# Nanobody design against translation initiation factor 1A

The target is translation initiation factor 1A from Thermoprotei.

Target sequence: MSEVRRIRLPAEGEMLGKVIQLVGDDRARVFCADGKVRVCRIPGRYRKRMWVREGDIVLVVPWDFQPNRADIVHKYEKNEVDELRKAGFSEVLDKLEREEII

Starting nanobody, numbered sequentially along its chain: QVKLQESGGGLVQPGGSLRLSCASSVPVSSLNIMGWYRQAPGKQRELVAGIYLDGSTDYADSVKGRFTISRDDAKNTVFLQMNSLTTEDTAVYYCNAIYAKLTGASDYWGQGTQVTVSS

The two are predicted to dock like this:
Amino acid sequence: MSEVRRIRLPAEGEMLGKVIQLVGDDRARVFCADGKVRVCRIPGRYRKRMWVREGDIVLVVPWDFQPNRADIVHKYEKNEVDELRKAGFSEVLDKLEREEII
Amino acid sequence: QVKLQESGGGLVQPGGSLRLSCASSVPVSSLNIMGWYRQAPGKQRELVAGIYLDGSTDYADSVKGRFTISRDDAKNTVFLQMNSLTTEDTAVYYCNAIYAKLTGASDYWGQGTQVTVSS
């Protein structure tokens, strides 16, 4: 179905990341677009709707007072990742996939 | 700031055509997504057509086959060609652009241009 919809893009203070390890209790380690690995949580309002797996592309918001921690605020489905590539994020996504170059 | 200015609206008979233009104050080749939305009186604003940075396009089901979005990088302009217009296409049409950086995206809107399809 080709209904034109606005995909979720990083807003001010948000960044893309790739889930690299599940650590339980609604937390995951995420390799973020700025090159840092953060322990991220799924906030309570998303817990029953958002299930992340290793390899998923996510959107994170670093915490103000602990910027090495972040909240996961969106999980990108496969078609949304394709849309991110169309919107000019292919190089960023390739770097996240490799985890070793940012 | 990205500034967007629509033009090309007006009064047209059913079955007629119009071409809308959206001029951008920055290169349209630097904008991640551009698109057209419309809002009829008493209704919510709806997405009509979008064009991605790589040139691919998507359309609302109600306009497929009748409307074409295109981008002209040399003119810094995005167009919406509207053919086979009906009274249900009457609305204010808004240009929208998204500029996204690695850690933030901004949404920009034009002021809108009225399209009226009437006998």

All structures and binding effects described here are computed predictions, not laboratory measurements.

## The CDRs around target residues E83 to F89

What does K101R, in the binder's CDR3, do to the starting design? Predicted binding is essentially unchanged, so the starting design remains the incumbent, the best design so far. Lysine only grazes target F89, and arginine does the same. The change keeps a long, positively charged side chain at a position that has little contact with the target.

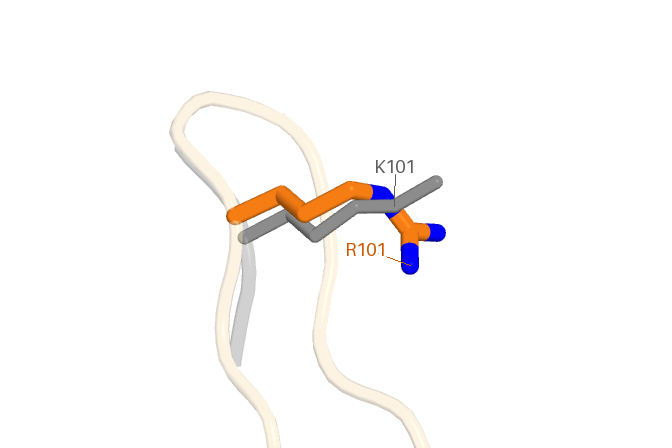
Close-up of K101R, with the old side chain gray and the new one orange; target residues, blue when shown, are too distant to be drawn. Dashes in these pictures mark polar contacts in a single prediction; only those that persist from model to model count as bonds in the text.

How does N32V in CDR1 fare? It brings a large predicted loss and is dropped. Binder N32 forms a hydrogen bond to the backbone of target A87, a helical residue, and valine has no polar side-chain group to take over that role. Losing the bond is a plausible cause, although the mutant cannot be placed reliably enough to read its contacts.

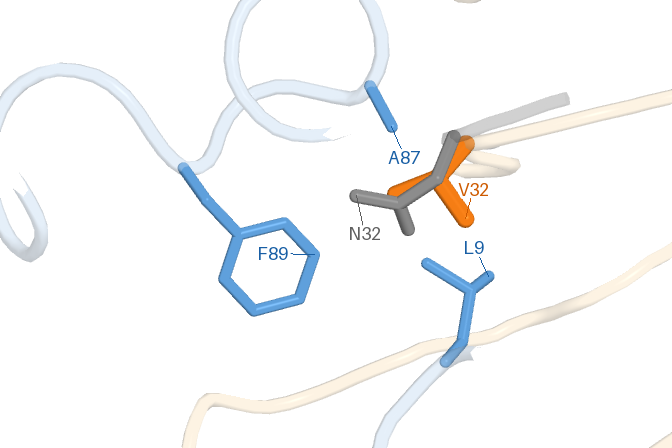
The N32V change beside target L9, A87 and F89.

What happens when L53K puts a charge into CDR2? Predicted binding is improved, and this mutant becomes the incumbent. Like leucine, the lysine lies against target A87 and G88 while its backbone hydrogen-bonds to that of target K86, so the contacts do not explain the gain. One possibility is that lysine's hydrocarbon stem supplies enough packing while its charged tip is better suited to the surrounding water.

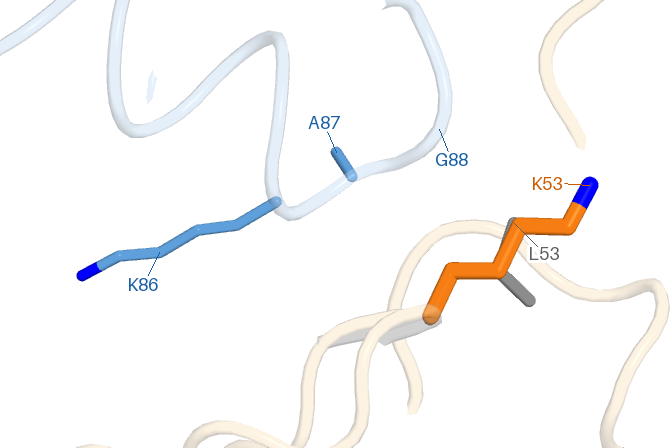
The L53K change with target K86, A87 and G88.

What is the effect of Y52Q, next door in CDR2? The calculation strongly disfavors it, and tyrosine stays. Binder Y52 hydrogen-bonds to target E83 and rests against K86 and A87 on the target's helical surface. Glutamine can also form hydrogen bonds, but it lacks the broad, flat ring, which may be what this surface needs. The mutant yields no dependable bound arrangement in which to check that idea.

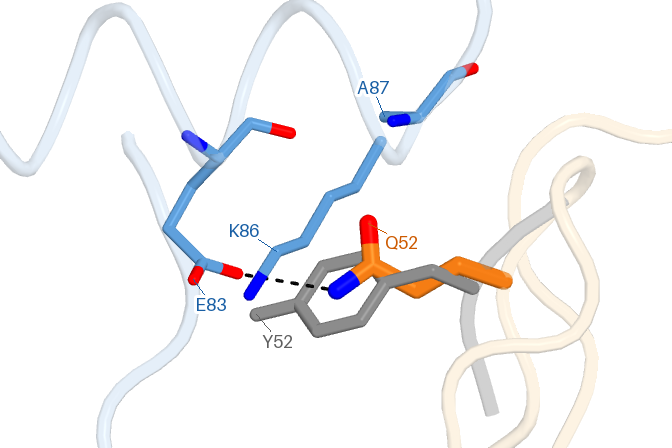
The Y52Q change near target E83, K86 and A87.

How does the interface respond to a new ring in CDR2, through S56Y? This change is expected to hurt and is not kept. Serine makes only glancing contact with target K86, whereas tyrosine packs against it. The added contact gives no obvious reason for the loss, but it shows that touching more of the target does not by itself improve a design.

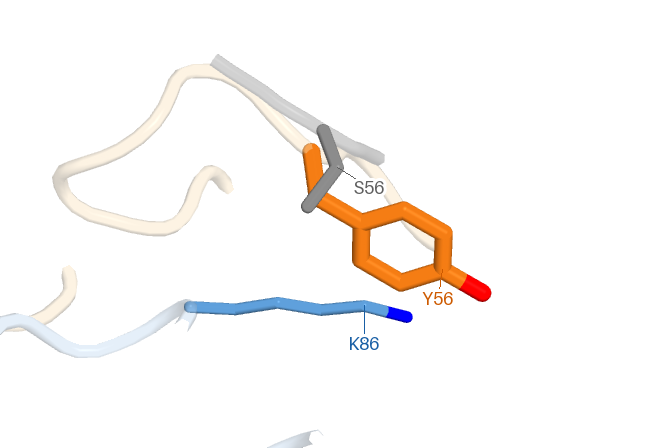
The S56Y change beside target K86.

What follows from D54P, also in CDR2? Predicted binding is sharply reduced, so aspartate is retained. Binder D54 leans on target K86, and the two share a hydrogen bond between their backbones. Proline has no backbone NH to donate and restricts the shapes a loop can adopt, so it may break that bond or distort the turn. This remains an inference, because the mutant's position on the target is uncertain.

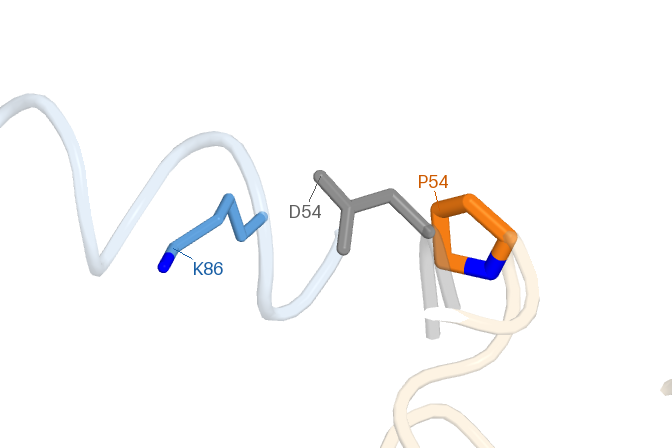
The D54P change beside target K86.

## The edge of CDR2 near target V4

Does it matter if D58A removes a negative charge from CDR2? Predicted binding stays about level, and the incumbent is unchanged. Aspartate sits against V4 in the target's N-terminal loop, which the shorter alanine scarcely reaches. Elsewhere, a salt bridge between binder D107 and target R6, also seen in the starting design, reappears. Either the contact with target V4 is worth little, or the two differences offset each other.

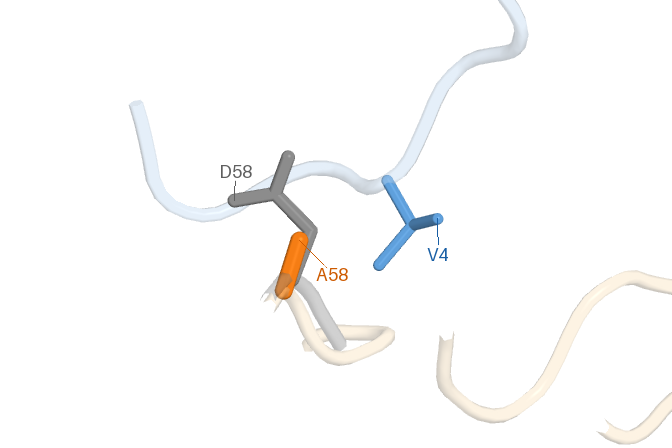
The D58A change with target V4.

What about a larger aromatic group at the next position, Y59W? The calculation shows no real preference, and the change is set aside. Tyrosine and tryptophan each just brush target V4. The larger ring finds no additional surface to cover, which suggests that this CDR2 position lies at the margin of the interface.

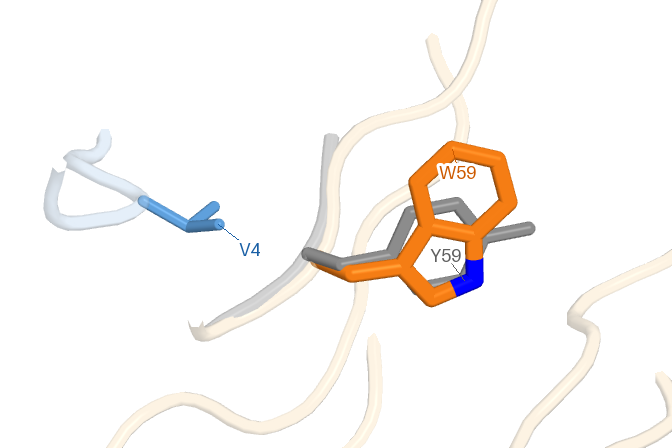
The Y59W change with target V4.

## CDR3 along target P10 and L16

What does shortening a CDR3 side chain with L102A do? It gives a predicted gain and joins L53K in the incumbent. Leucine packs against target A33 and V92. Alanine gives up A33 but still touches V92, and it now lies against L16 in a target strand, forming a backbone-to-backbone hydrogen bond with it. Binder T103 also regains contact with target M15. The smaller side chain probably lets the loop approach the strand closely enough for the main chains to pair.

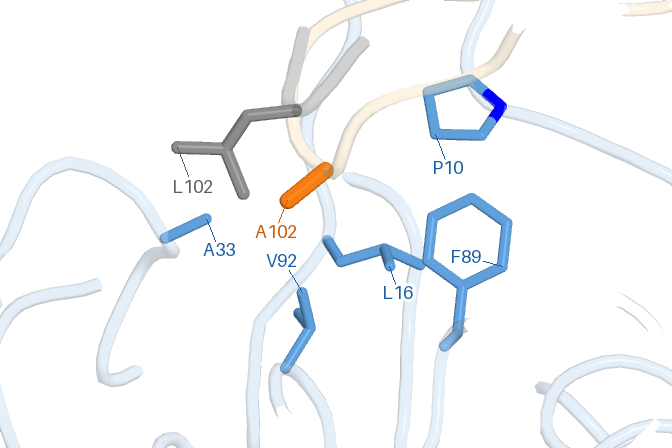
The L102A change among target P10, L16, A33, F89 and V92.

How does A105S, which adds a hydroxyl further along CDR3, compare? It is expected to help, and the incumbent becomes L53K/L102A/A105S. Alanine already hydrogen-bonds through its main chain to the backbone of target P10. Serine preserves that bond and also reaches the same backbone with its side chain, plausibly securing CDR3 against this target loop. Hydrogen bonds from binder Y37 and N96 to target R6 return as well, so the benefit may not be entirely local.

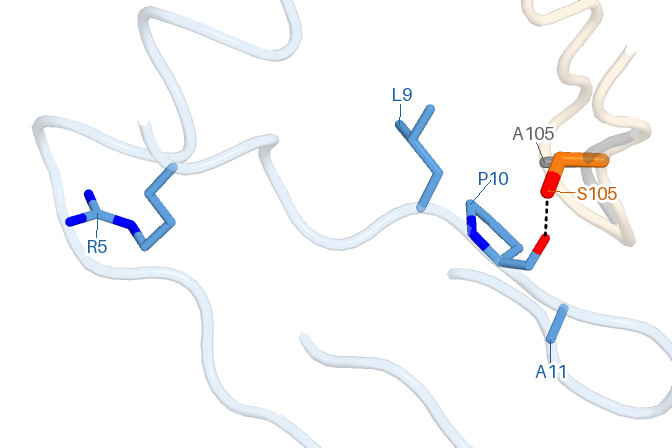
The A105S change near target R5, L9, P10 and A11.

## CDR2 against the target helix

How does Y52Q behave with the altered CDR3 in place? Again there is a large predicted loss, and the change is discarded. In this incumbent, Y52 covers target K86 and A87. Glutamine hydrogen-bonds to target E83 and still touches K86, but no longer packs against A87. Binder N32 also loses its packing there, and binder K53 loses its backbone bond to target K86. The ring thus appears to seat the surrounding residues on the helix, a role that a bond to E83 does not replace.

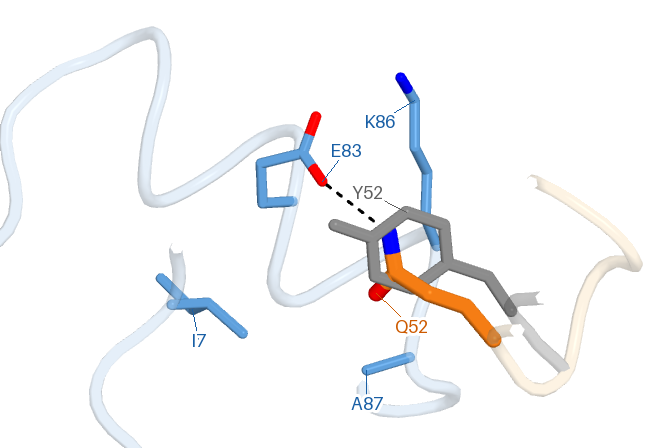
The Y52Q change with target I7, E83, K86 and A87.

## CDR3 from the rim to target F89 and R6

What comes of adding a methyl group in CDR3 with S106T? There is no clear predicted gain or loss, so serine remains. Neither residue keeps up a consistent contact with the target. Although binder position 106 adjoins the hydrogen-bonding S105, neighbors in a sequence can play very different parts in an interface.

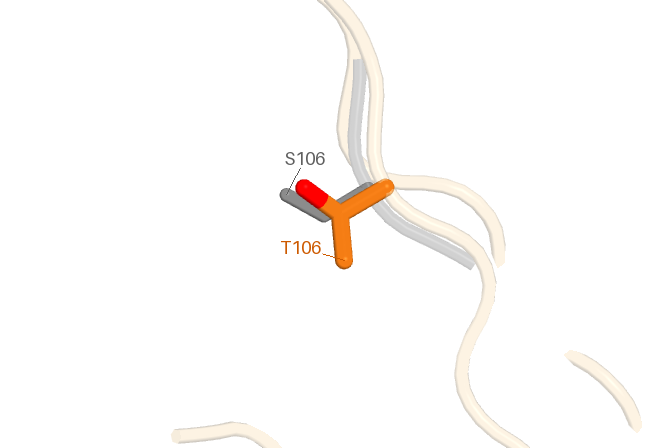
The S106T change, with no target residue near enough to be drawn.

What does K101R do now that its neighbor is A102? Predicted binding is once more about the same, and lysine is kept. Either side chain only skims target P10 and F89. Over in CDR2, binder Y52 picks up a hydrogen bond and packing with target E83 without evident benefit, which fits the idea that E83 is a secondary contact.

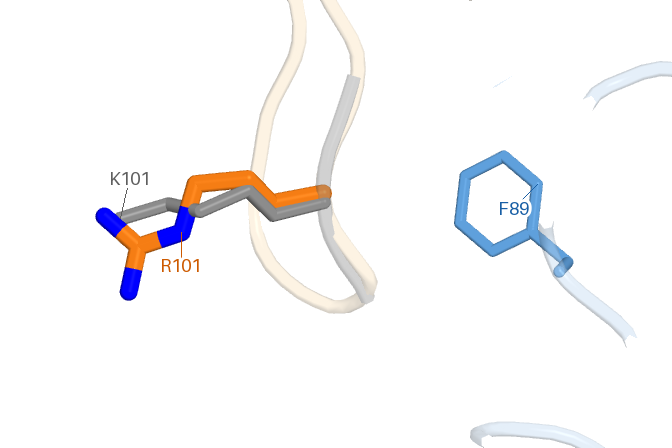
The K101R change beside target F89.

How does CDR3 take the much bulkier side chain of T103W? The change is predicted to be roughly neutral and is not carried forward. Threonine rests on M15 in the target strand, and so does tryptophan, while binder N96 loses its hydrogen bond to target R6. There seems to be room for a large ring here, but it acquires no new packing partner.

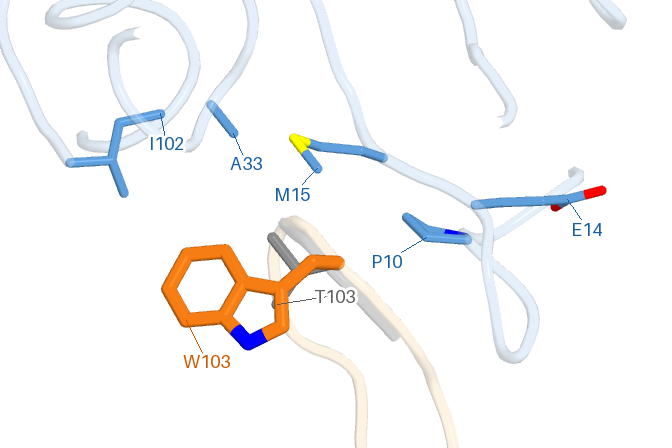
The T103W change among target P10, E14, M15, A33 and I102.

And what if the bulk goes to another CDR3 position, with A100F? Predicted binding is reduced, and the incumbent stands. Alanine touches target F89, while phenylalanine spreads across a hydrophobic patch formed by target L9, L84, A87 and F89. That looks like a good chemical match, so the contacts alone do not account for the result. Fitting the ring may strain the loop or crowd a space that a methyl group already fills adequately.

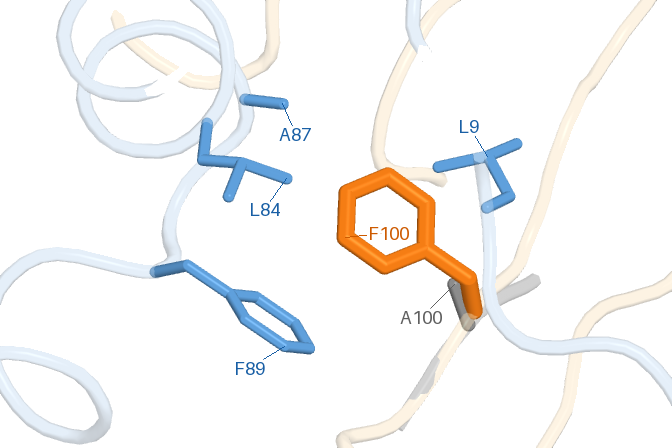
The A100F change with target L9, L84, A87 and F89.

What is the result of N96Q, which lengthens an amide at the base of CDR3? It is expected neither to help nor to hurt, and asparagine stays. Both amides hydrogen-bond to target R6, but the contacts around that arginine shift: binder Y37 loses its hydrogen bond, binder I98 loses its packing, and binder L47 comes into contact. Binder Y52 also gains a bond to target E83. These exchanges appear to balance out.

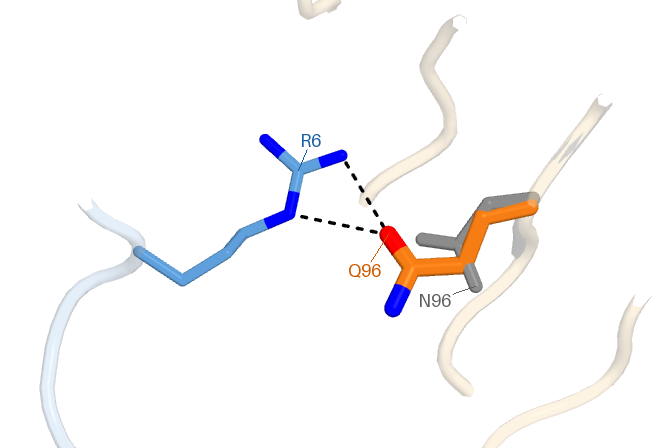
The N96Q change beside target R6.

## The flanks at target V4 and M15

How does Y59W in CDR2 compare with the present incumbent? It leaves predicted binding much as it was and is not adopted. As before, either ring makes only faint contact with target V4. The changes accepted in CDR3 have apparently not given this peripheral position a greater role.

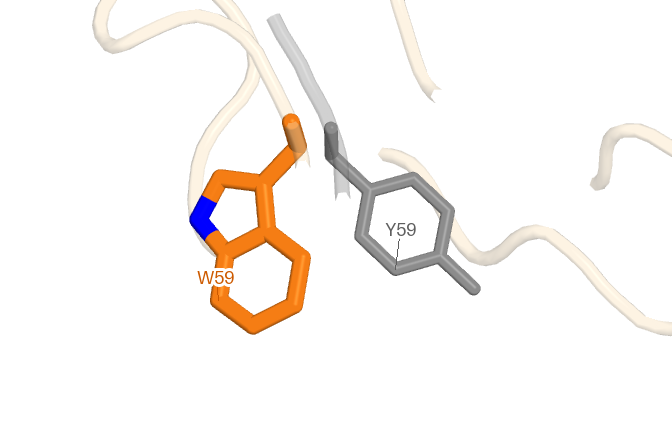
The Y59W change, with no target residue close enough to appear.

What does a purely aliphatic side chain do in T103L? The calculation disfavors this CDR3 mutant, so threonine is retained. Leucine keeps the contact with target M15 and extends to target A33. In addition, binder A102 packs against target V92, and binder G104 forms a main-chain hydrogen bond with target E14. These additions leave the loss unexplained. Since tryptophan is tolerated here, neither size nor removal of the hydroxyl is a sufficient reason.

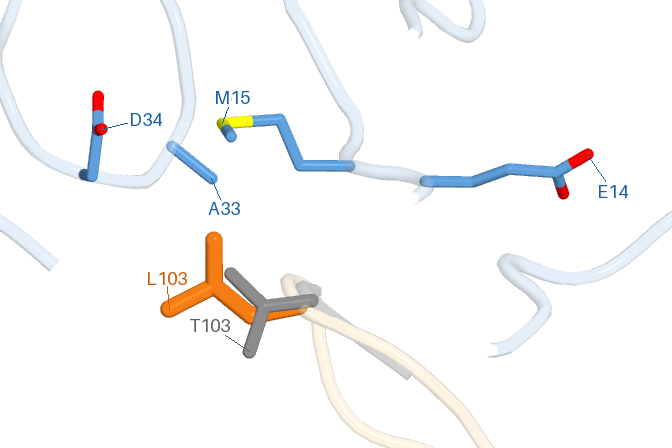
The T103L change near target E14, M15, A33 and D34.

## The interface as a whole

The best design overall is L53K/L102A/A105S. It shows a large predicted gain over the starting nanobody, and its interface is modelled with moderate confidence.

Final sequence: QVKLQESGGGLVQPGGSLRLSCASSVPVSSLNIMGWYRQAPGKQRELVAGIYKDGSTDYADSVKGRFTISRDDAKNTVFLQMNSLTTEDTAVYYCNAIYAKATGSSDYWGQGTQVTVSS

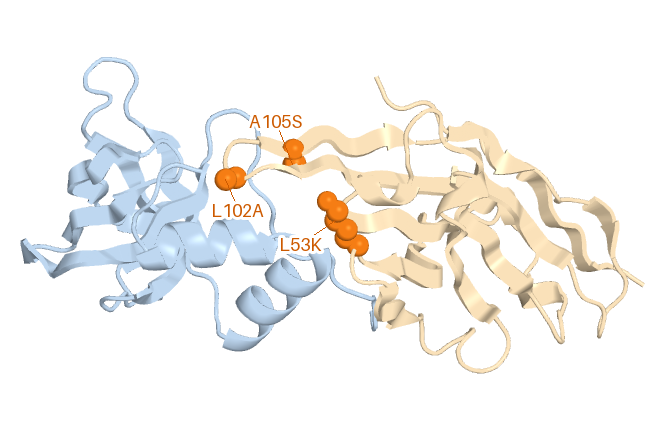
The whole final complex, with the target pale blue, the binder pale orange and the side chains that differ from the start as orange spheres.

The predictions favor a binder that hydrogen-bonds to this target's backbone. Around target K86 and A87, that means asparagine at binder position 32 and a CDR2 turn whose main chain can pair at positions 53 and 54. Lysine is preferred to leucine at 53, and the tyrosine ring at 52 appears to support the whole patch.

In CDR3, the predictions favor small side chains: alanine at 100 against target F89, alanine at 102 pairing with target L16, and serine at 105 bonding to target P10. Threonine suffices at 103, against target M15. Binder Y37 and N96 offer polar groups to target R6, while binder I33, L47 and I98 provide hydrophobic packing, though among these only position 96 is varied.

The changes most strongly disfavored are N32V, Y52Q and D54P. The calculations also argue against S56Y, A100F and T103L, even though each adds contact, and they show little to gain from the changes tried at binder positions 58, 59, 96, 101 and 106.